# Side-chain changes in a minibinder against Nostoc acyl carrier protein

The target was acyl carrier protein from Nostoc.

Target sequence: MELENLQIDSTLKISEVLKTKVTVAEIQAWLISYLASALEIASDEIDVTLPLHSYGLDSSAAVSLTGDLGDFLECQLEPDLLIDYPTIEALAQHLGDIEEITL

Starting minibinder: SNRALANRLGDLLARAAETGAAADFDRARDVAREVLRRFGSYRGHSPRVGRFVDAISDLLKALESGEPISKSSARAHRAYLRTFDIDRELNQ

A model of the two together, with the target as the first chain:
């Protein structure tokens, strides 16, 4: 109760300014590299507009991918994101938009 | 309960990845079979349930083939198993 008099958040502007933002392009590049490595193919063979399952990525591998992507972004991601955003392009755009909003 | 079974699998995966012990992998494999026995018929309920069932099915295939599971993969699967609420999904 006594701290309710301190409604001013002392960390306000600092956390907003210091928060690092990962861009759509950076997320897309990470995903291209990750998928190319997982499939053991060259990065230029990755088409960001094709569904991930078209590359033979099984459902367990999708869980691992979203877990690792979450580590990269320093957040928790549900694998079910790939239902709504099944391509590198769509997923990267969605996640990049979330990062912009939190600024 | 369904939550306890799913959490048990996730904990066993993490232990197996940490220890590398055959007994831990065998236990995880057995529990994964039980998860599929209990939930597999719900695969067609929704895309979310279908993905969950397929992820456990693919995981079981790897466990049965003797493929090791990395610590990163075990952590990701444990997190998924702990957060996916099958009972809530089936009531929608």
């Amino acid at each position: 109760m006594e701290l309710e008099n301190l409604q001013i958040d002392s960390t306000l502007k600092i956390s907003e300014v210091l928060k690092t933002k990962v861009t759509v392009a950076e997320i897309q590049a990470w995903l291209i590299s990750y998928l190319a490595s997982a499939l053991e193919i060259a990065s230029d063979e990755i088409d960001v507009t094709l569904p991930l399952h078209s590359y033979g990525l099984d459902s367990s591998a999708a869980v691992s991918l979203t877990g690792d992507l979450g580590d990269f972004l320093e957040c928790q991601l549900e694998p079910d994101l790939l239902i709504d955003y099944p391509t590198i392009e769509a997923l990267a755009q969605h996640l990049g938009d979330i990062e912009e909003i939190t600024l | 309960s369904n939550r306890a079974l799913a959490n048990r699998l996730g904990d066993l995966l993490a232990r197996a990845a940490e220890t590398g012990a055959a007994a831990d992998f065998d236990r995880a494999r057995d529990v994964a079979r039980e998860v599929l026995r209990r939930f597999g018929s719900y695969r067609g309920h929704s895309p979310r349930v279908g993905r969950f069932v397929d992820a456990i099915s693919d995981l079981l295939k790897a466990l049965e083939s003797g493929e090791p599971i990395s610590k990163s993969s075990a952590r990701a699967h444990r997190a998924y198993l702990r957060t996916f609420d099958i009972d809530r999904e089936l009531n929608q």

Every structure and binding outcome that follows came from prediction, and none was measured.

## V49I/H77Y

The first candidate put V49I/H77Y into the binder, and it ranked far worse than the start. Binder H77, on helix 4, had hydrogen-bonded to target S60 and rested against S60 and V63, while binder V49, on helix 3, had no stable partner. The candidate could not be placed reliably on the target, leaving no new contacts to interpret.

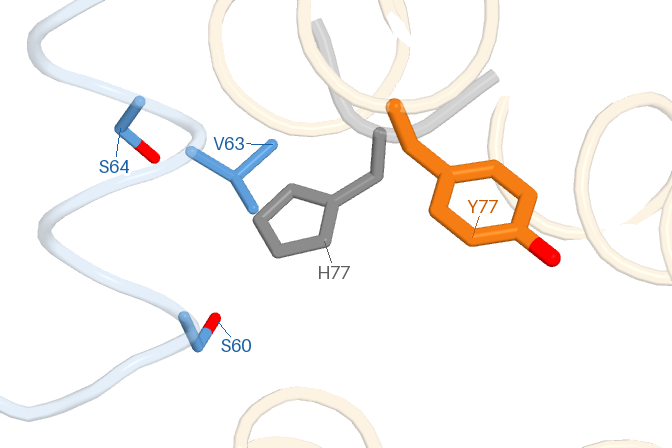
H77Y overlaid on the earlier pose near target S60, V63 and S64, with the old side chain gray, the new one orange and target residues blue. Dashes in these pictures mark polar contacts in a single prediction; the text counts only contacts that most of the models share.

## A32L/H77W

With A32L/H77W, also made from the start, computed binding went down sharply. Binder A32, on helix 2, had made no lasting contact, and again no dependable pose emerged. Tryptophan may have been too bulky for the histidine's place beside target S60 and V63, though the two changes were not separated.

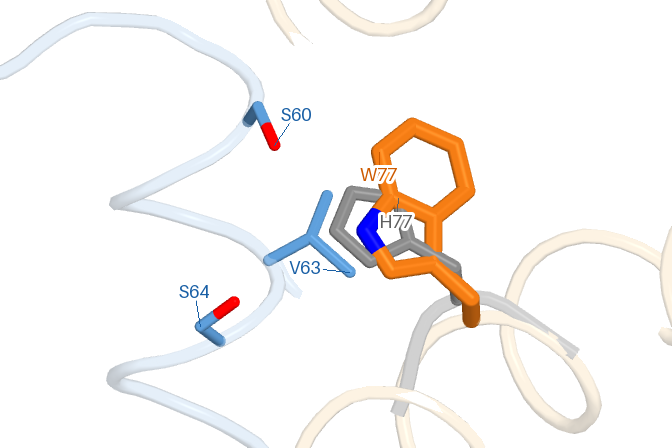
H77W beside target S60, V63 and S64.

## A79D

The single change A79D was predicted to bind better. Neither alanine nor aspartate at this helix 4 position touched the target consistently. Elsewhere, binder D58 gained a hydrogen bond to the backbone of target S60, so the benefit may have been indirect. This candidate became the current lead.

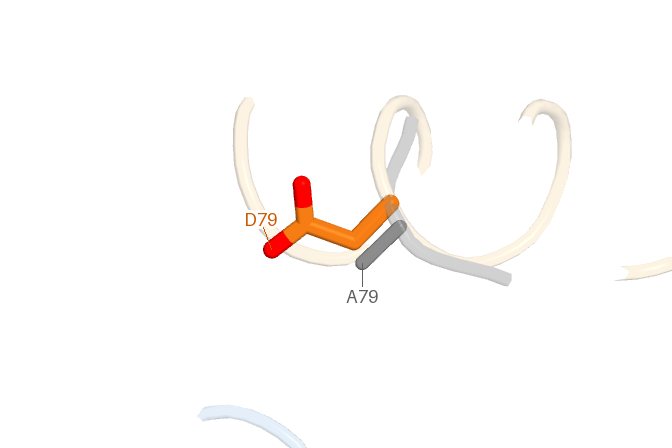
A79D, with no target residue near enough to be drawn.

## Y80F

Next came Y80F, and the modelled interface deteriorated severely. Binder Y80, on helix 4, had lain against target V63 and P79; with phenylalanine, the binder's placement became uncertain. Only a hydroxyl had been removed, which suggested that it mattered, although the tyrosine's contacts did not show why.

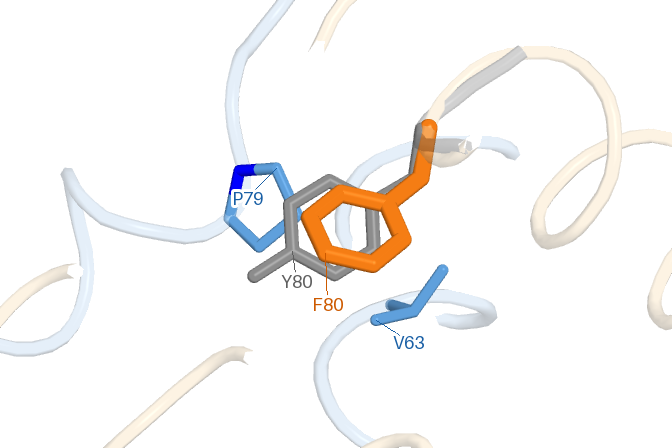
Y80F superimposed on the earlier pose, with target V63 and P79.

## R48Y/D58L

R48Y/D58L, both on helix 3, ranked far worse than the current lead. Binder R48 had formed salt bridges with target E78 and D80. Binder D58, despite sitting near the target's own negatively charged D58, had hydrogen-bonded to the backbone of target S59 and S60. Tyrosine lacks the positive charge and a leucine side chain cannot accept hydrogen bonds, so either change might explain why no convincing complex appeared.

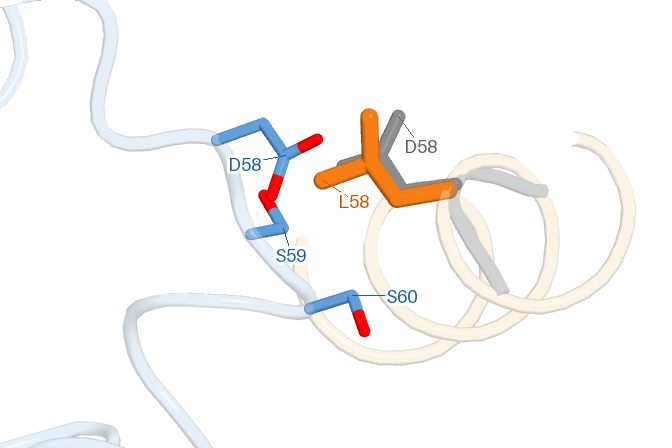
D58L overlaid on the earlier pose, near target D58, S59 and S60.

## R51M/S73T

Computed binding went up greatly with R51M/S73T. On helix 3, binder R51 had been salt-bridged to target D80, whereas methionine settled against target P79 and I83. On helix 4, threonine kept the serine's hydrogen bond to target S64. Nonpolar contact at binder position 51 plausibly outweighed the lost charge pairs, including that between binder R48 and target E78, but neither change was tested alone. Both were carried forward.

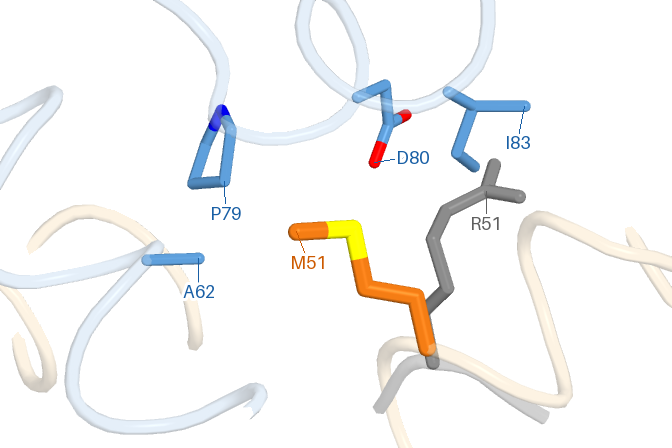
R51M among target A62, P79, D80 and I83.

## R75L/H77W

The candidate carrying R75L/H77W was predicted to bind far worse. On helix 4, leucine gave up binder R75's salt bridge to target D71 and found no replacement. Tryptophan still leaned on target S60 and V63, but without the histidine's hydrogen bond. Binder T73 also lost its bond to target S64, and the return of binder R48's bridge to target E78 apparently could not compensate.

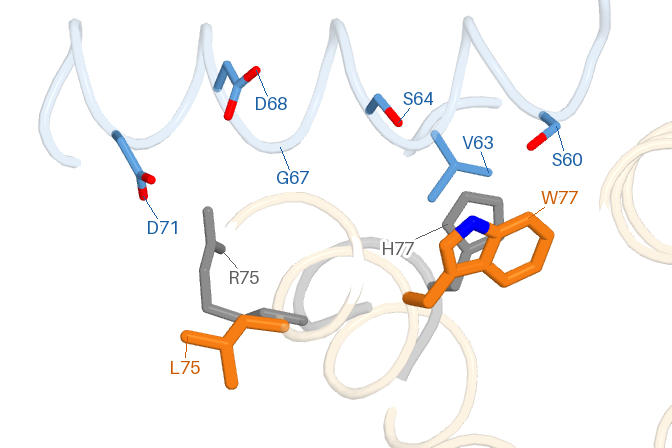
R75L/H77W with target S60, V63, S64, G67, D68 and D71.

## M51F/T73S

With M51F/T73S, the modelled interface improved. Phenylalanine kept the methionine's contacts with target P79 and I83 and also reached S59, A62 and D80. The restored binder S73 hydrogen-bonded to target S64 just as threonine had. A broad aromatic ring covering more of this patch seemed the likelier explanation, though it was not isolated. This candidate took over as the current lead.

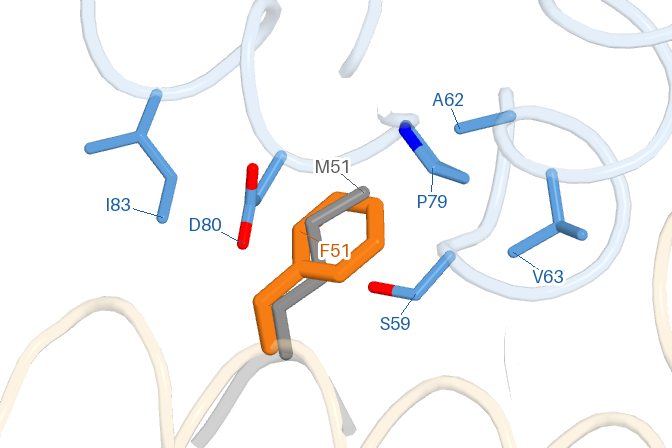
M51F amid target S59, A62, V63, P79, D80 and I83.

## A55S/H77I

A55S/H77I sent computed binding steeply down. Serine at binder position 55, on helix 3, touched target S59 as alanine had. Binder H77 had hydrogen-bonded to both the side chain and backbone of target S60, while isoleucine merely grazed target V63. The contacts therefore pointed toward the loss of the histidine's polar ring.

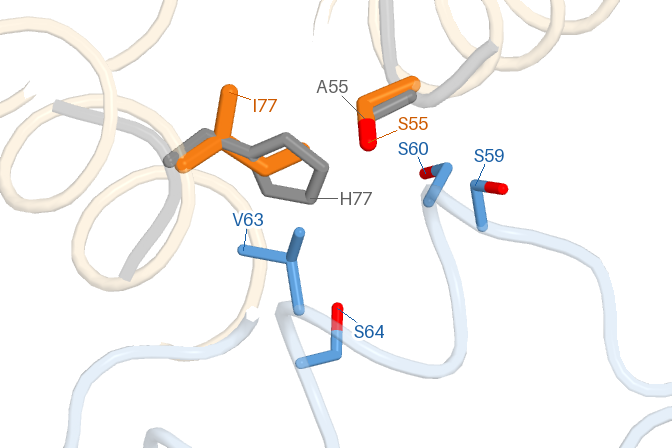
A55S/H77I alongside target S59, S60, V63 and S64.

## P47R/Q92N

P47R/Q92N ranked about level with the current lead. Binder P47, on helix 3, had rested on target I83. Arginine kept that contact, hydrogen-bonded to the same residue's backbone and formed a salt bridge with target D84. Binder position 92, in a loop, had no regular partner either way. The added contacts brought no evident gain, and neither change was kept.

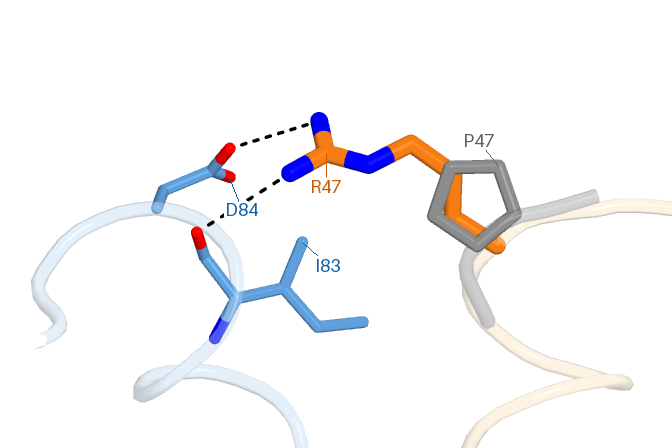
P47R next to target I83 and D84.

## A55E/D58G

The modelled interface deteriorated badly with A55E/D58G, and no trustworthy pose remained. Glutamate put a long, charged side chain where binder A55 had fitted against target S59. Glycine removed the binder carboxylate that had engaged the backbone of target S59 and S60, and it also tends to weaken helices. Any of these effects could have contributed.

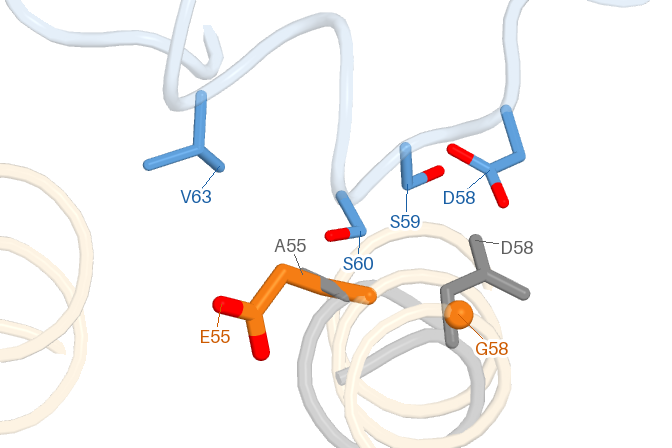
A55E/D58G with target D58, S59, S60 and V63.

## R48D/R75Y

After R48D/R75Y, the binder was predicted to bind far worse. Aspartate replaced salt bridges to target E78 and D80 with a negative charge close to D80, and binder F51 lost touch with that residue too. Tyrosine made no lasting contact where binder R75 had paired with target D71. These acidic parts of the target appeared to favor positive partners.

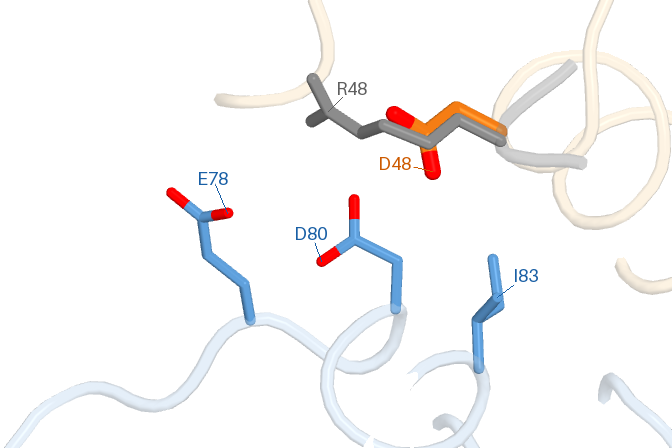
R48D near target E78, D80 and I83.

## F51I/F84H

F51I/F84H ranked far worse. Isoleucine still met target P79, D80 and I83, but no longer reached S59 and A62. Binder position 84, in a loop, only brushed target D80 before and after. The smaller, branched isoleucine probably covered the patch less well, although a cost from the histidine could not be excluded.

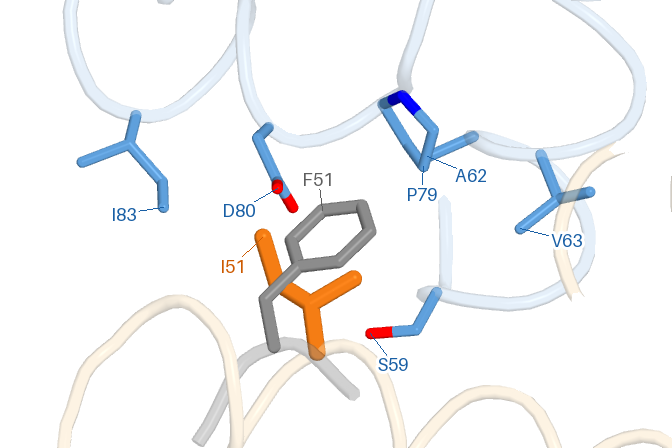
F51I among target S59, A62, V63, P79, D80 and I83.

## H77F/Y80F

Computed binding went far down with H77F/Y80F. Binder F77 still lay against target S60 and V63, and binder F80 against target V63 and P79. Gone were the histidine's hydrogen bonds to target S60 and the tyrosine's hydroxyl. Aromatic contact alone seemed insufficient, but because Y80F had already been costly by itself, the share due to H77F was unclear.

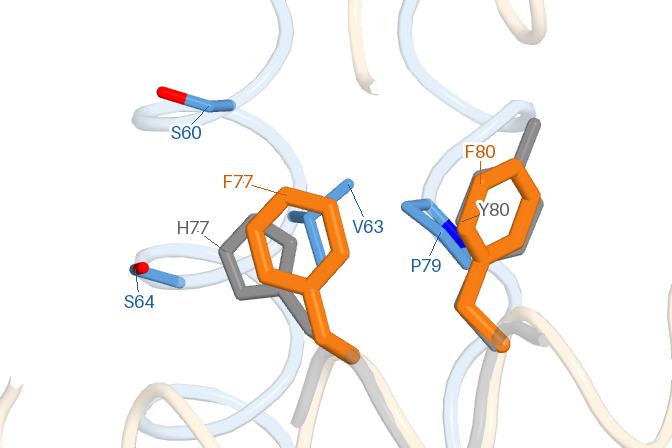
H77F/Y80F beside target S60, V63, S64 and P79.

## D79Y/Y80L

The pair D79Y/Y80L was predicted to bind worse. In the current lead, binder D79 just skimmed target Q76; tyrosine contacted target Q76, E78 and P79 and hydrogen-bonded to E78. Leucine, however, kept target P79 while losing V63. Binder P47 also left target I83, and binder D58 and H77 lost their bonds to the backbone of target S60. Those losses presumably outweighed the local gains.

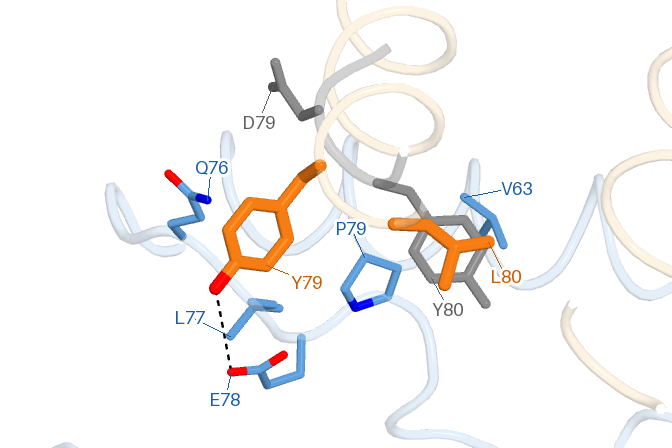
D79Y/Y80L with target V63, Q76, L77, E78 and P79.

## D79N

D79N left computed binding essentially unchanged. Asparagine made the same glancing contact with target Q76 as aspartate. Since the two are similar in shape, the earlier benefit at binder position 79 probably did not require a negative charge. The current lead kept its aspartate.

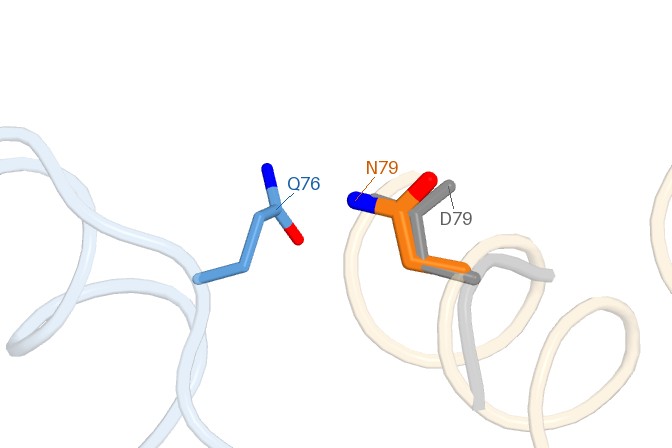
D79N next to target Q76.

## A55S

On its own, A55S ranked about the same as the current lead and was not adopted. Serine stayed against target S59, although binder D58 lost its bond to the backbone of target S60. A small polar residue thus seemed tolerable here, implicating H77I in the large drop with A55S/H77I.

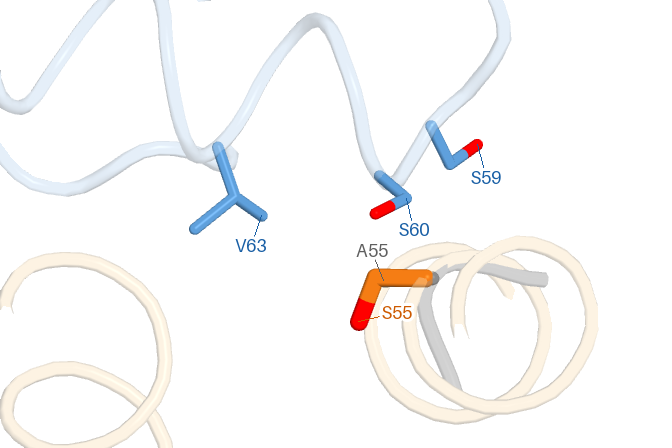
A55S near target S59, S60 and V63.

## F51I/D79E

With F51I/D79E, the modelled interface deteriorated. Glutamate reached farther than aspartate, lying against target Q76 and hydrogen-bonding to it. Isoleucine once more lost the ring's contacts with target S59 and A62. Both candidates containing F51I had now fallen behind, supporting the inference that coverage of this patch mattered.

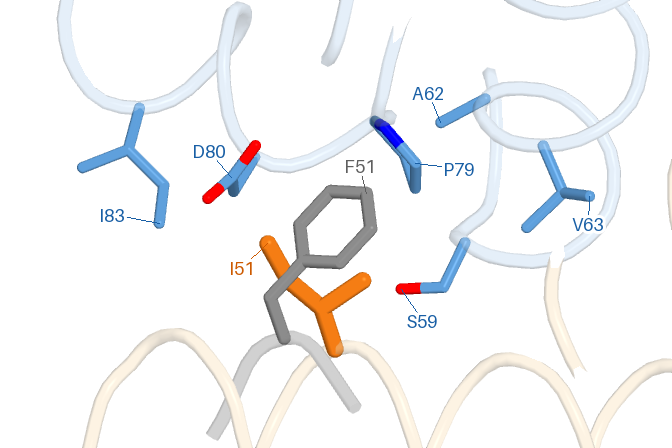
F51I with target S59, A62, V63, P79, D80 and I83.

## D58Y/H77I

D58Y/H77I was predicted to bind far worse. Tyrosine touched target D58 but lacked the aspartate's bonds to the backbone of target S59 and S60. Isoleucine retained only target V63, and binder R75 lost its salt bridge to target D71. Any relief from removing the like-charge pairing was apparently smaller than the cost of losing these polar contacts.

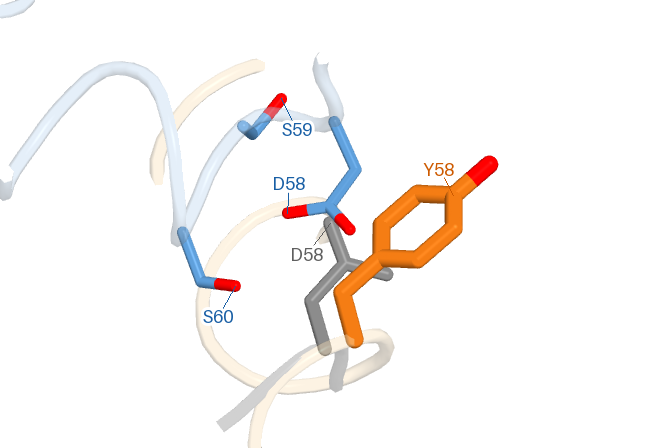
D58Y beside target D58, S59 and S60.

## R51F/A79D and what the target favors

The best design overall was the candidate produced by M51F/T73S, which ranked far better than the start and had a confidently predicted interface. Because binder position 73 had returned to serine, its net changes were R51F/A79D.

Final sequence: SNRALANRLGDLLARAAETGAAADFDRARDVAREVLRRFGSYRGHSPRVGFFVDAISDLLKALESGEPISKSSARAHRDYLRTFDIDRELNQ

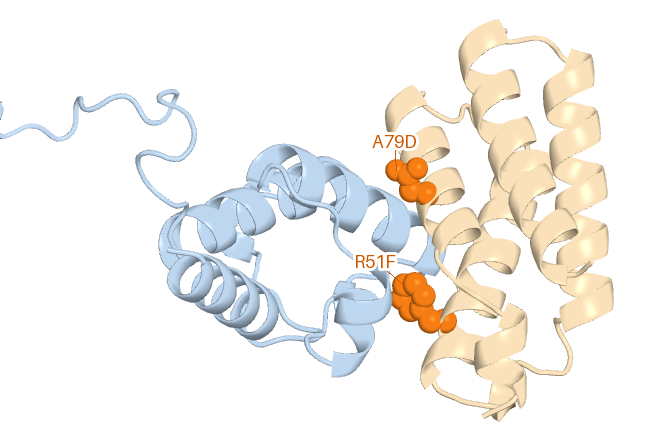
The whole final complex, with the target pale blue, the binder pale orange and the side chains changed by R51F/A79D as orange spheres.

The predictions favored a broad nonpolar side chain at binder position 51, where phenylalanine spanned target S59, A62, P79, D80 and I83. They also favored tyrosine at binder position 80, against target V63 and P79, and a small residue at binder position 55. At binder position 79, aspartate and asparagine served about equally, for reasons the contacts left open.

Around target S59 and S60, the preference was for compact hydrogen-bonding groups, supplied by binder D58 and H77. Serine or threonine at binder position 73 could engage target S64. The target's acidic residues were best met by arginines, with binder R48 facing target E78 and D80, and binder R75 facing target D71.

The changes to avoid in the binder, judged mostly from paired substitutions, were replacing D58 or H77 with hydrophobic or larger aromatic residues, removing the positive charges at 48 and 75, shrinking F51 to isoleucine and taking the hydroxyl from Y80. Extra contacts with target Q76, E78 or D84 came with no net gain, so the predictions favored filling the nonpolar patch while preserving the polar contacts around it.